Interviewer: What is the target?

Designer: AllS, an HTH-type transcriptional activator from Pseudomonadota, paired here with a 90-residue minibinder. The structures and binding effects we discuss may be plausible, but all are computed, not measured.

Interviewer: The target sequence is MRDPGLPSLDQLRVFIAVIDHGGFAHAARALHRTQSVISYTIANLEEQLNIELLDRSKRKPVLTEAGKALLADARAVSLKVDGMRARAKAMSSGLEAEVSVVVDVMFSTCKLVRILHAFQKEFPTVSMRLRTEALGAVTQLVMEGTCKIGVSGWMPGTPDTIERQSCGYVTMVPVAAPDHPLAQIRGKIPSAVLREHTQLVLTDRSTLTKGQDFGVMALRDWRLGDLSSKHALLRSGIGWGNMPVEFVQWDLDAGRLVQLDVAEGSSFSFPLYVIRRGDEEPGPATRWLMQQFLDLEHAGHEADTAAHAQPHHAQEAPAHFYRLGNAAQDGPLPPMADAPPELLTTPAAPAPIALRQR

The starting binder is MDLEEIKKELEELKKKYANGVVDPYAFEEIFELLEKFAEGADEELRKKAEEKMKELAPKADAAFYDYDGLGNVRDLLFDVFEELIKEAEK

Predicted structure:
């Protein structure tokens, strides 16, 4: 009993057009058909479904209750077909079906969400595979080809076949709970005193960093596998540690954490890079995404440099997410024209300092 | 080298890196200044500076495998440098 219940895509299109254009004559003009063809198409659809979609007892046709329900179904089918046609056209032009990216856990969540919202708008047919990893694990996934691009800090021993371009920085601040002994010290904390207390340190699990000496500075350290655990233990008062300022701003504002006033280097920043395998040509969506990381980080870096003490309250997570989503209304981001020339190229990495001292 | 020039350059590096970006070239600049300091020191102080550089260089290389290590190693390098300068001022 399939014959009466199988409408054609053309019949659904005609039905939608009659409603959207406000009548048979208007739909006929929109579809470049005669009004009699439009009328017969609707009548055949109704006969095939054994249901009235339009009430013709009035001068102008009106949707029946069944017509309202089936119009919603017809629109859903039409949208799916349009999506399939758009994807097929994109594939014939070389557009990827999926983009894969791995981002360092220290990269700004607000900036990441802003970039991914823009990506969704630009490439609605391209799926996203996003990974978040720490340290050398980011570089390892790019080296292995598991992810096409990464956002990574500087990783010693990265092959020259990995290309990198500077894309901003992460600002790290030393924090502890307000009742931690370090938070009770008046005046600047000497670095030697800081090192006497347990430091909470995030490590990675990559084979690139396996066997390296982690926590090189702390006399006593706890090595943790994820940032959320480090954050929770910092708030508990067990130790001190450096956190991305954006990650802890709400705790600082609420007094659940305090920034430690260290005599030397109360904060520091480290650069981030967009990385990829140089032996592969990225597809259009991947190239576009790479450019968003480069443009957004450089625009943000230049603004942050000029207002280095930027109020961290403006980056609170709920408001920060909405502002990141609204950043698409800020206009185009400047290019990376201000990066130092040596950071814009892929120069050989400097030799390890230990080898140069020998 | 002139100790006063070394102290001036050290203060410039501290301003540049105390709350700034720490990358592989940051440590290279600090060690280069330490080498200049050692070249201008008497034999006893030079040997001590060279021993400290040999001890600290692996820590500077390892700092890139640890988010916290960059700040910690920078601070340690500055502390050691200041101790060596105090000994030179005797």
């Amino acid at each position: 009993m399939r014959d009466p219940g199988l409408p054609s895509l053309d019949q659904l299109r005609v039905f939608i057009a009659v409603i959207d254009h406000g009548g048979f004559a208007h739909a006929a003009r929109a579809l470049h058909r005669t009004q009699s063809v439009i009328s017969y198409t609707i009548a055949n659809l109704e006969e095939q479904l054994n249901i009235e979609l339009l009430d013709r007892s009035k001068r102008k046709p009106v949707l029946t209750e069944a017509g309202k329900a089936l119009l919603a179904d017809a629109r859903a089918v039409s949208l799916k077909v349009d999506g399939m046609r758009a994807r097929a056209k994109a594939m014939s032009s070389g557009l990827e079906a999926e983009v894969s990216v791995v981002v360092d856990v220290m990269f700004s969540t607000c900036k990441l969400v802003r970039i991914l919202h823009a990506f969704q708008k630009e490439f609605p047919t391209v799926s996203m595979r996003l990974r978040t990893e720490a340290l050398g694990a980011v570089t390892q996934l790019v080296m292995e080809g598991t992810c096409k691009i990464g956002v990574s800090g500087w990783m010693p021993g990265t092959p020259d076949t990995i290309e990198r371009q500077s894309c901003g920085y992460v600002t790290m601040v030393p924090v502890a709970a307000p009742d931690h002994p370090l938070a009770q010290i008046r005046g600047k904390i000497p670095s030697a005193v800081l090192r006497e207390h347990t430091q909470l340190v995030l490590t990675d699990r990559s084979t690139l960093t396996k066997g390296q000496d982690f926590g090189v500075m702390a006399l006593r350290d706890w090595r943790l596998g994820d940032l959320s655990s480090k954050h929770a233990l910092l708030r508990s008062g067990i130790g001190w540690g450096n956190m991305p300022v954006e990650f802890v701003q709400w705790d600082l504002d609420a007094g659940r954490l305090v920034q430690l006033d260290v005599a030397e280097g109360s904060s520091f920043s480290f650069p981030l890079y967009v990385i990829r395998r140089g032996d592969e040509e990225p597809g259009p969506a991947t190239r576009w995404l790479m450019q968003q990381f480069l443009d957004l980080e450089h625009a943000g870096h230049e603004a942050d440099t000029a207002a280095h003490a930027q109020p961290h309250h403006a980056q609170e997570a709920p408001a920060h997410f909405y502002r990141l989503g609204n950043a698409a209304q800020d206009g185009p981001l400047p290019p990376m024209a201000d990066a130092p020339p040596e950071l814009l190229t892929t120069p050989a990495a400097p030799a390890p300092i230990a080898l140069r001292q020998r | 080298m002139d100790l006063e020039e070394i102290k001036k350059e050290l203060e410039e590096l501290k301003k540049k890196y105390a709350n700034g970006v720490v990358d592989p070239y940051a440590f290279e600049e600090i060690f280069e200044l330490l080498e200049k300091f050692a070249e201008g020191a008497d034999e006893e102080l030079r040997k001590k500076a060279e021993e400290k550089m040999k001890e600290l260089a692996p820590k500077a290389d390892a700092a890139f495998y640890d988010y916290d290590g960059l700040g910690n190693v920078r601070d340690l390098l500055f502390d050691v440098f200041e101790e060596l300068i105090k000994e030179a001022e005797k």

Where does it sit?

Designer: A binder loop pairs backbones with the target strand at S269. Binder helices 2 and 3 meet target W154 and the stretch around I353. Helix 4 sets Y67 among target M106, L135, L202 and F270, then runs past K230, E264 and R195.

Interviewer: The start is our current lead. What do P58K and D79P do to it?

Designer: P58, in helix 3, grazes target A354, while D79, in helix 4, forms a salt bridge with target R195. Predicted affinity falls steeply, and no reliable pose emerges. Proline removes the charge and probably disrupts the helix, though P58K may contribute.

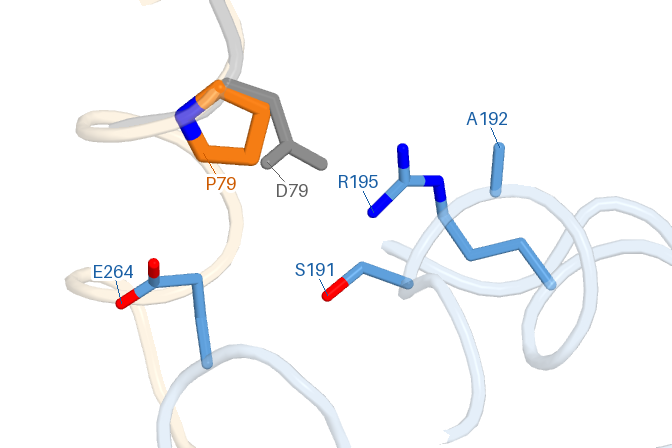
D79P overlaid on the earlier pose near target S191, A192, R195 and E264, with the old side chain gray, the new one orange and target residues blue. Only one of the repeated predictions is pictured each time, with dashes for its possible hydrogen bonds; some don't hold up in repeat predictions, and the text doesn't count them.

Interviewer: And E82A?

Designer: E82, in helix 4, lies near the similarly charged target E264. The mutation is predicted to be neutral and is not kept. Alanine makes no lasting contact, and binder K14 loses its salt bridge to E264, perhaps offsetting any relief from repulsion.

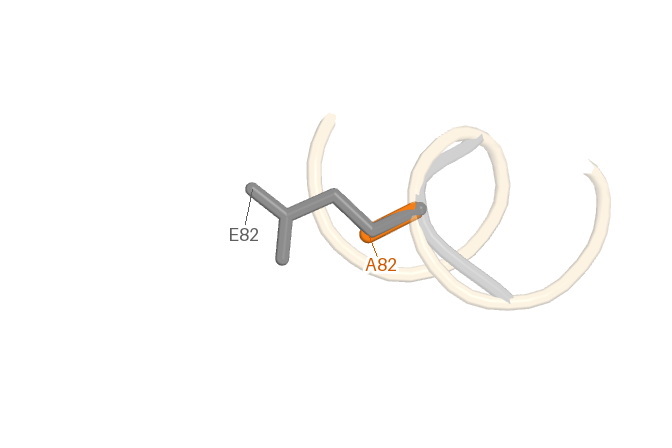
E82A with the old binder overlaid on the new pose, and no target residue near enough to draw.

Interviewer: What about A18L with R74Q?

Designer: Loop residue A18 brushes target G265 through S267, and R74, in helix 4, hydrogen-bonds to the backbone of G265 and S267. This mutant is less likely to bind, by the model. Its placement is uncertain, but glutamine may fall short of that backbone, or leucine may crowd it.

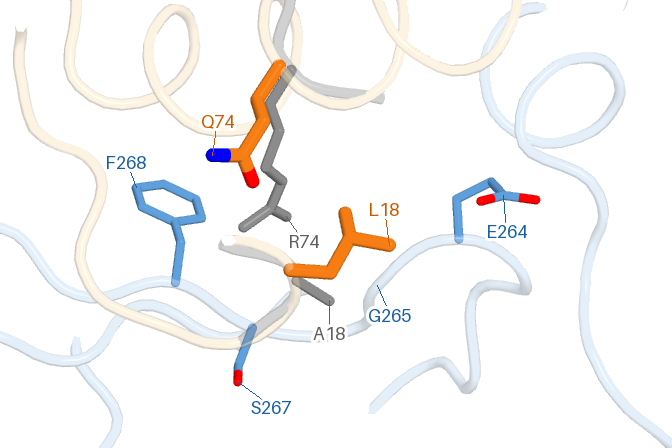
R74Q and A18L near target E264, G265, S267 and F268.

Interviewer: E32V together with D68Y?

Designer: E32, in helix 2, has no regular partner. D68, in helix 4, makes a salt bridge to target K230 and hydrogen bonds to N242. The pair is predicted to destabilize the complex severely, leaving no dependable pose. A bulky, uncharged ring in that polar spot is the likelier cause, though it is not tested alone.

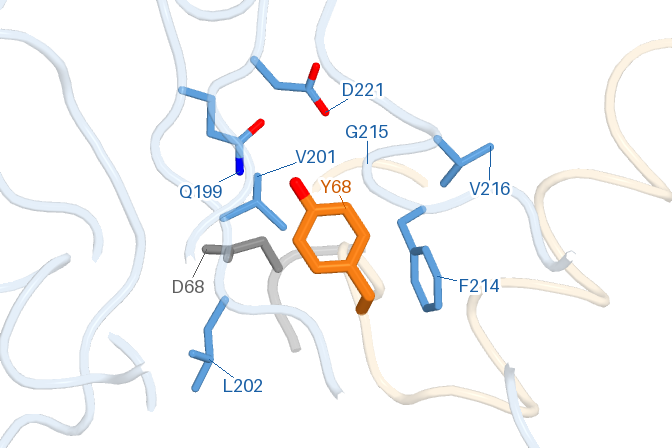
D68Y overlaid on the earlier pose near target Q199, V201, L202 and F214.

Interviewer: How does A57V fare?

Designer: A57, in helix 3, rests against target I353, A354 and Q357. Predicted affinity hardly moves, so the current lead stands. The pose shifts and valine meets target L324 instead, apparently trading one packing arrangement for another.

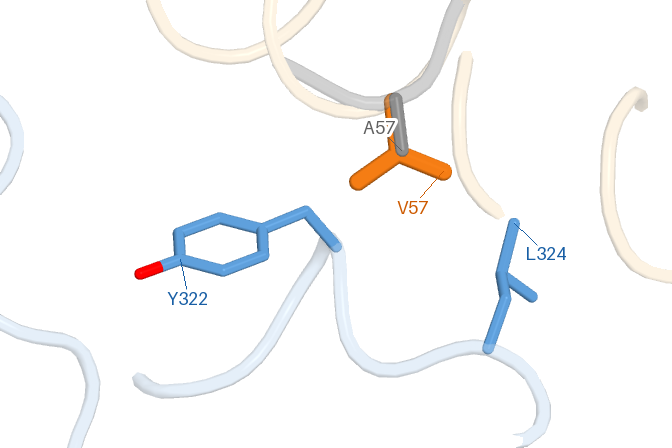
A57V near target Y322 and L324, with the old binder overlaid on the new pose.

Interviewer: And E28D with A63E?

Designer: E28, in helix 2, leans on target R356, and A63, in helix 3, skims target V216. Together they are predicted to be deleterious. No clear pose results, so I can only suggest that aspartate lacks reach, or that glutamate suits its nonpolar neighbor poorly.

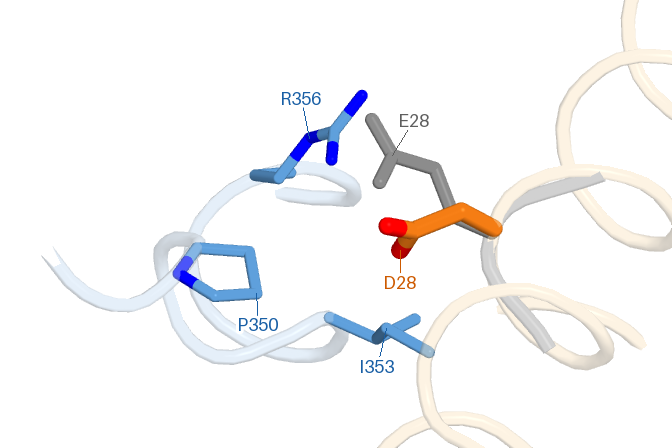
E28D overlaid on the earlier pose near target P350, I353 and R356.

Interviewer: What happens with G20V?

Designer: G20, in the loop, shares a backbone hydrogen bond with target S269. The model makes this mutant less likely to bind and cannot place it reliably. Glycine may allow a backbone shape that branched valine resists.

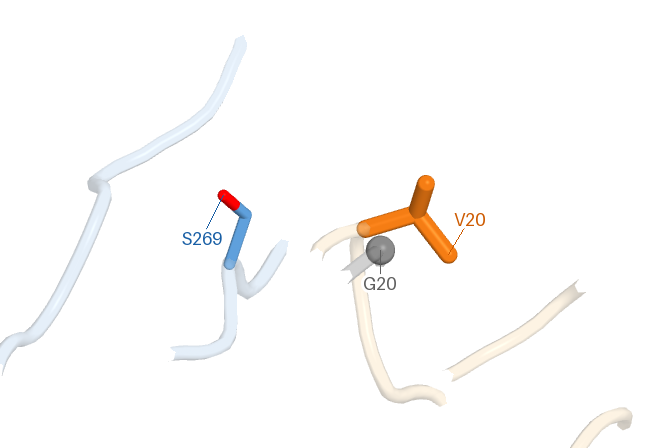
G20V overlaid on the earlier pose beside target S269.

Interviewer: V22A plus E35I?

Designer: V22, in the same loop, contacts target F268 and pairs backbones with S269. E35, in helix 2, hydrogen-bonds to target Q357. Predicted affinity falls sharply, with no trustworthy pose. Alanine offers less nonpolar surface and isoleucine cannot make that side-chain bond, so either could be responsible.

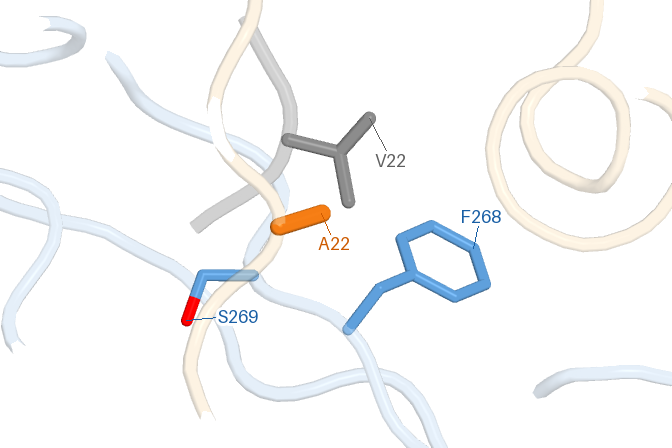
V22A beside target F268 and S269.

Interviewer: What about E32D and D79E?

Designer: E32 has no lasting contact, and D79 pairs with target R195. These mutations are predicted to be beneficial, and the mutant becomes the current lead. E79 keeps the salt bridge but approaches target E264, D32 finds no steady partner, and binder K14 and Y65 each lose a polar contact. The contacts don't explain the gain.

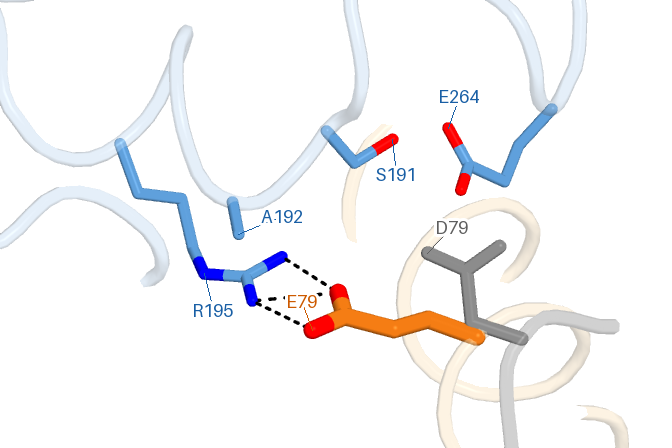
D79E near target S191, A192, R195 and E264.

Interviewer: On that background, D75N?

Designer: D75, in helix 4, lies against target E264. Predicted affinity rises substantially, making this the current lead. Asparagine still touches E264 and adds packing and a hydrogen bond to the backbone of target G265. The likely reason is that an amide of similar size removes repulsion while supplying a hydrogen-bond donor.

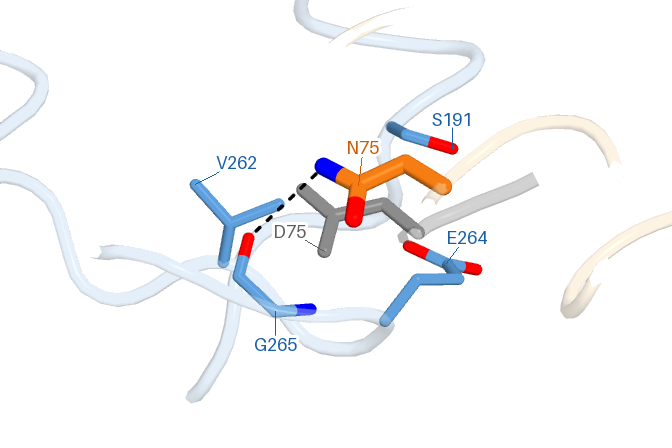
D75N near target S191, V262, E264 and G265.

Interviewer: How about K16I with R74F?

Designer: K16, in helix 1, has no steady partner, whereas R74 bonds to the target backbone at G265 and S267. The complex is predicted to be strongly destabilized. Neither new residue holds a contact, and binder N19 loses its bond to target S266. Both mutants that replace R74 suggest its long, hydrogen-donating side chain matters, though each carries a second mutation.

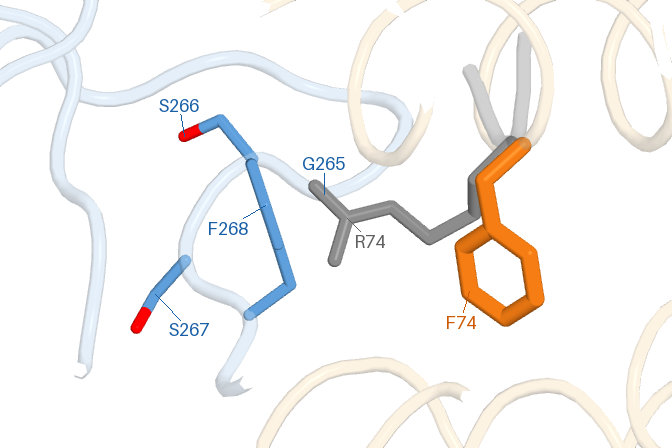
R74F near target G265, S266, S267 and F268.

Interviewer: A62K and N72R?

Designer: A62, in helix 3, touches target F214. N72, in helix 4, hydrogen-bonds to target Q199 and contacts M217. The predicted effect is neutral, and neither is carried forward. K62 bonds to the target backbone at D213, while R72 keeps Q199 and adds V216 and a salt bridge to D221. However, binder D68 loses its bond to the backbone of target N242. The gains may only pay for that loss and for immobilizing long side chains.

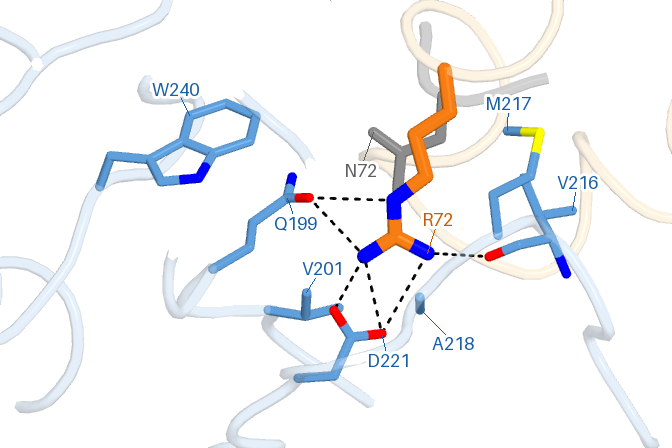
N72R near target Q199, V216, M217 and D221.

Interviewer: And Y65M with L70T?

Designer: Y65, in helix 3, sits against target M155, P156 and L208, and L70, in helix 4, against target F268 and F270. Binding becomes less likely, by the model. M65 contacts P156 and F214, but T70 only grazes F268, and binder D68 loses its salt bridge to target K230. Small, polar threonine probably covers the aromatic patch poorly, although losing the tyrosine ring may also count.

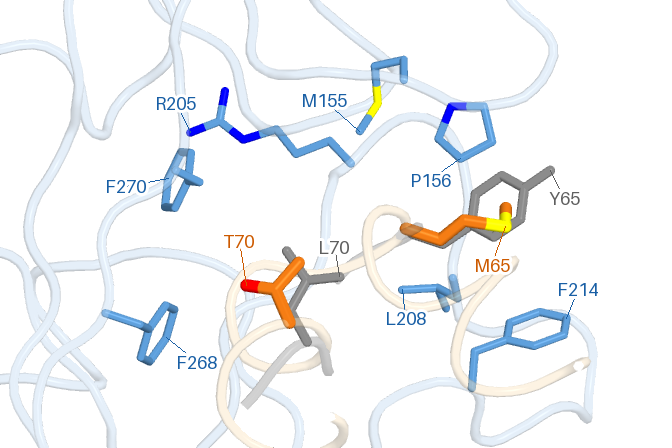
Y65M and L70T near target M155, P156, L208, F214, F268 and F270.

Interviewer: What do V22L and D66S do?

Designer: In the current lead, V22 holds only its backbone bond to target S269, and D66, in the loop before helix 4, touches target F214. The pair is predicted to stabilize the complex, and both are kept. L22 retains that bond and reaches F268, S66 makes only glancing contacts, and binder R74 adds a bond to the backbone of target S266. Longer nonpolar reach may help, as may removing an acid near target D213.

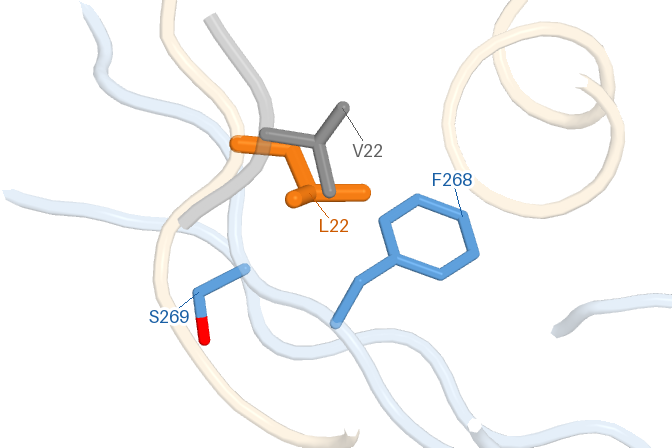
V22L beside target F268 and S269.

Interviewer: Which design is best overall?

Designer: That one, carrying V22L, E32D, D66S, D75N and D79E. Its modelled interface is confident, and its predicted affinity is far above the start's. Its sequence is MDLEEIKKELEELKKKYANGVLDPYAFEEIFDLLEKFAEGADEELRKKAEEKMKELAPKADAAFYSYDGLGNVRNLLFEVFEELIKEAEK

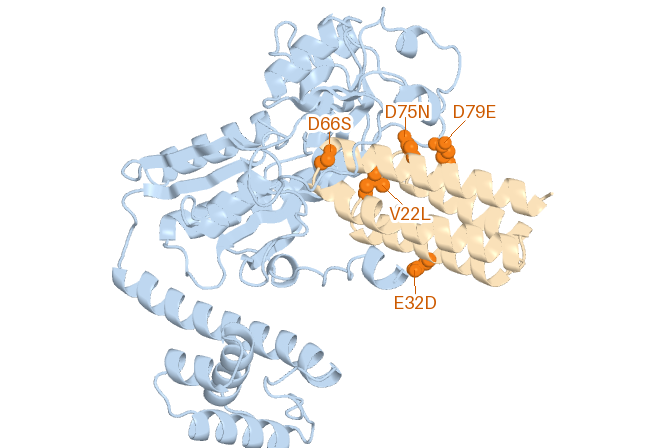
The final complex, with the target pale blue, the binder pale orange and side chains that differ from the start as orange spheres.

Interviewer: So what does this target want from a binder?

Designer: The predictions favor glycine at binder position 20 and leucine at 22, pairing with target S269 and covering F268. They favor large hydrophobic side chains at 65 and 70, and the final pose has Y67 in its pocket, though that residue is never varied. Among polar positions, they favor aspartate at 68 for target K230, arginine at 74 for the backbone around G265, and an acid at 79 for R195. The clearest single lesson is neutral asparagine at 75, beside target E264. They argue against an acid there and valine at 20 and, less certainly because those mutations come in pairs, against proline in helix 4, aromatics at 68 or 74, and small residues at 22 or 70.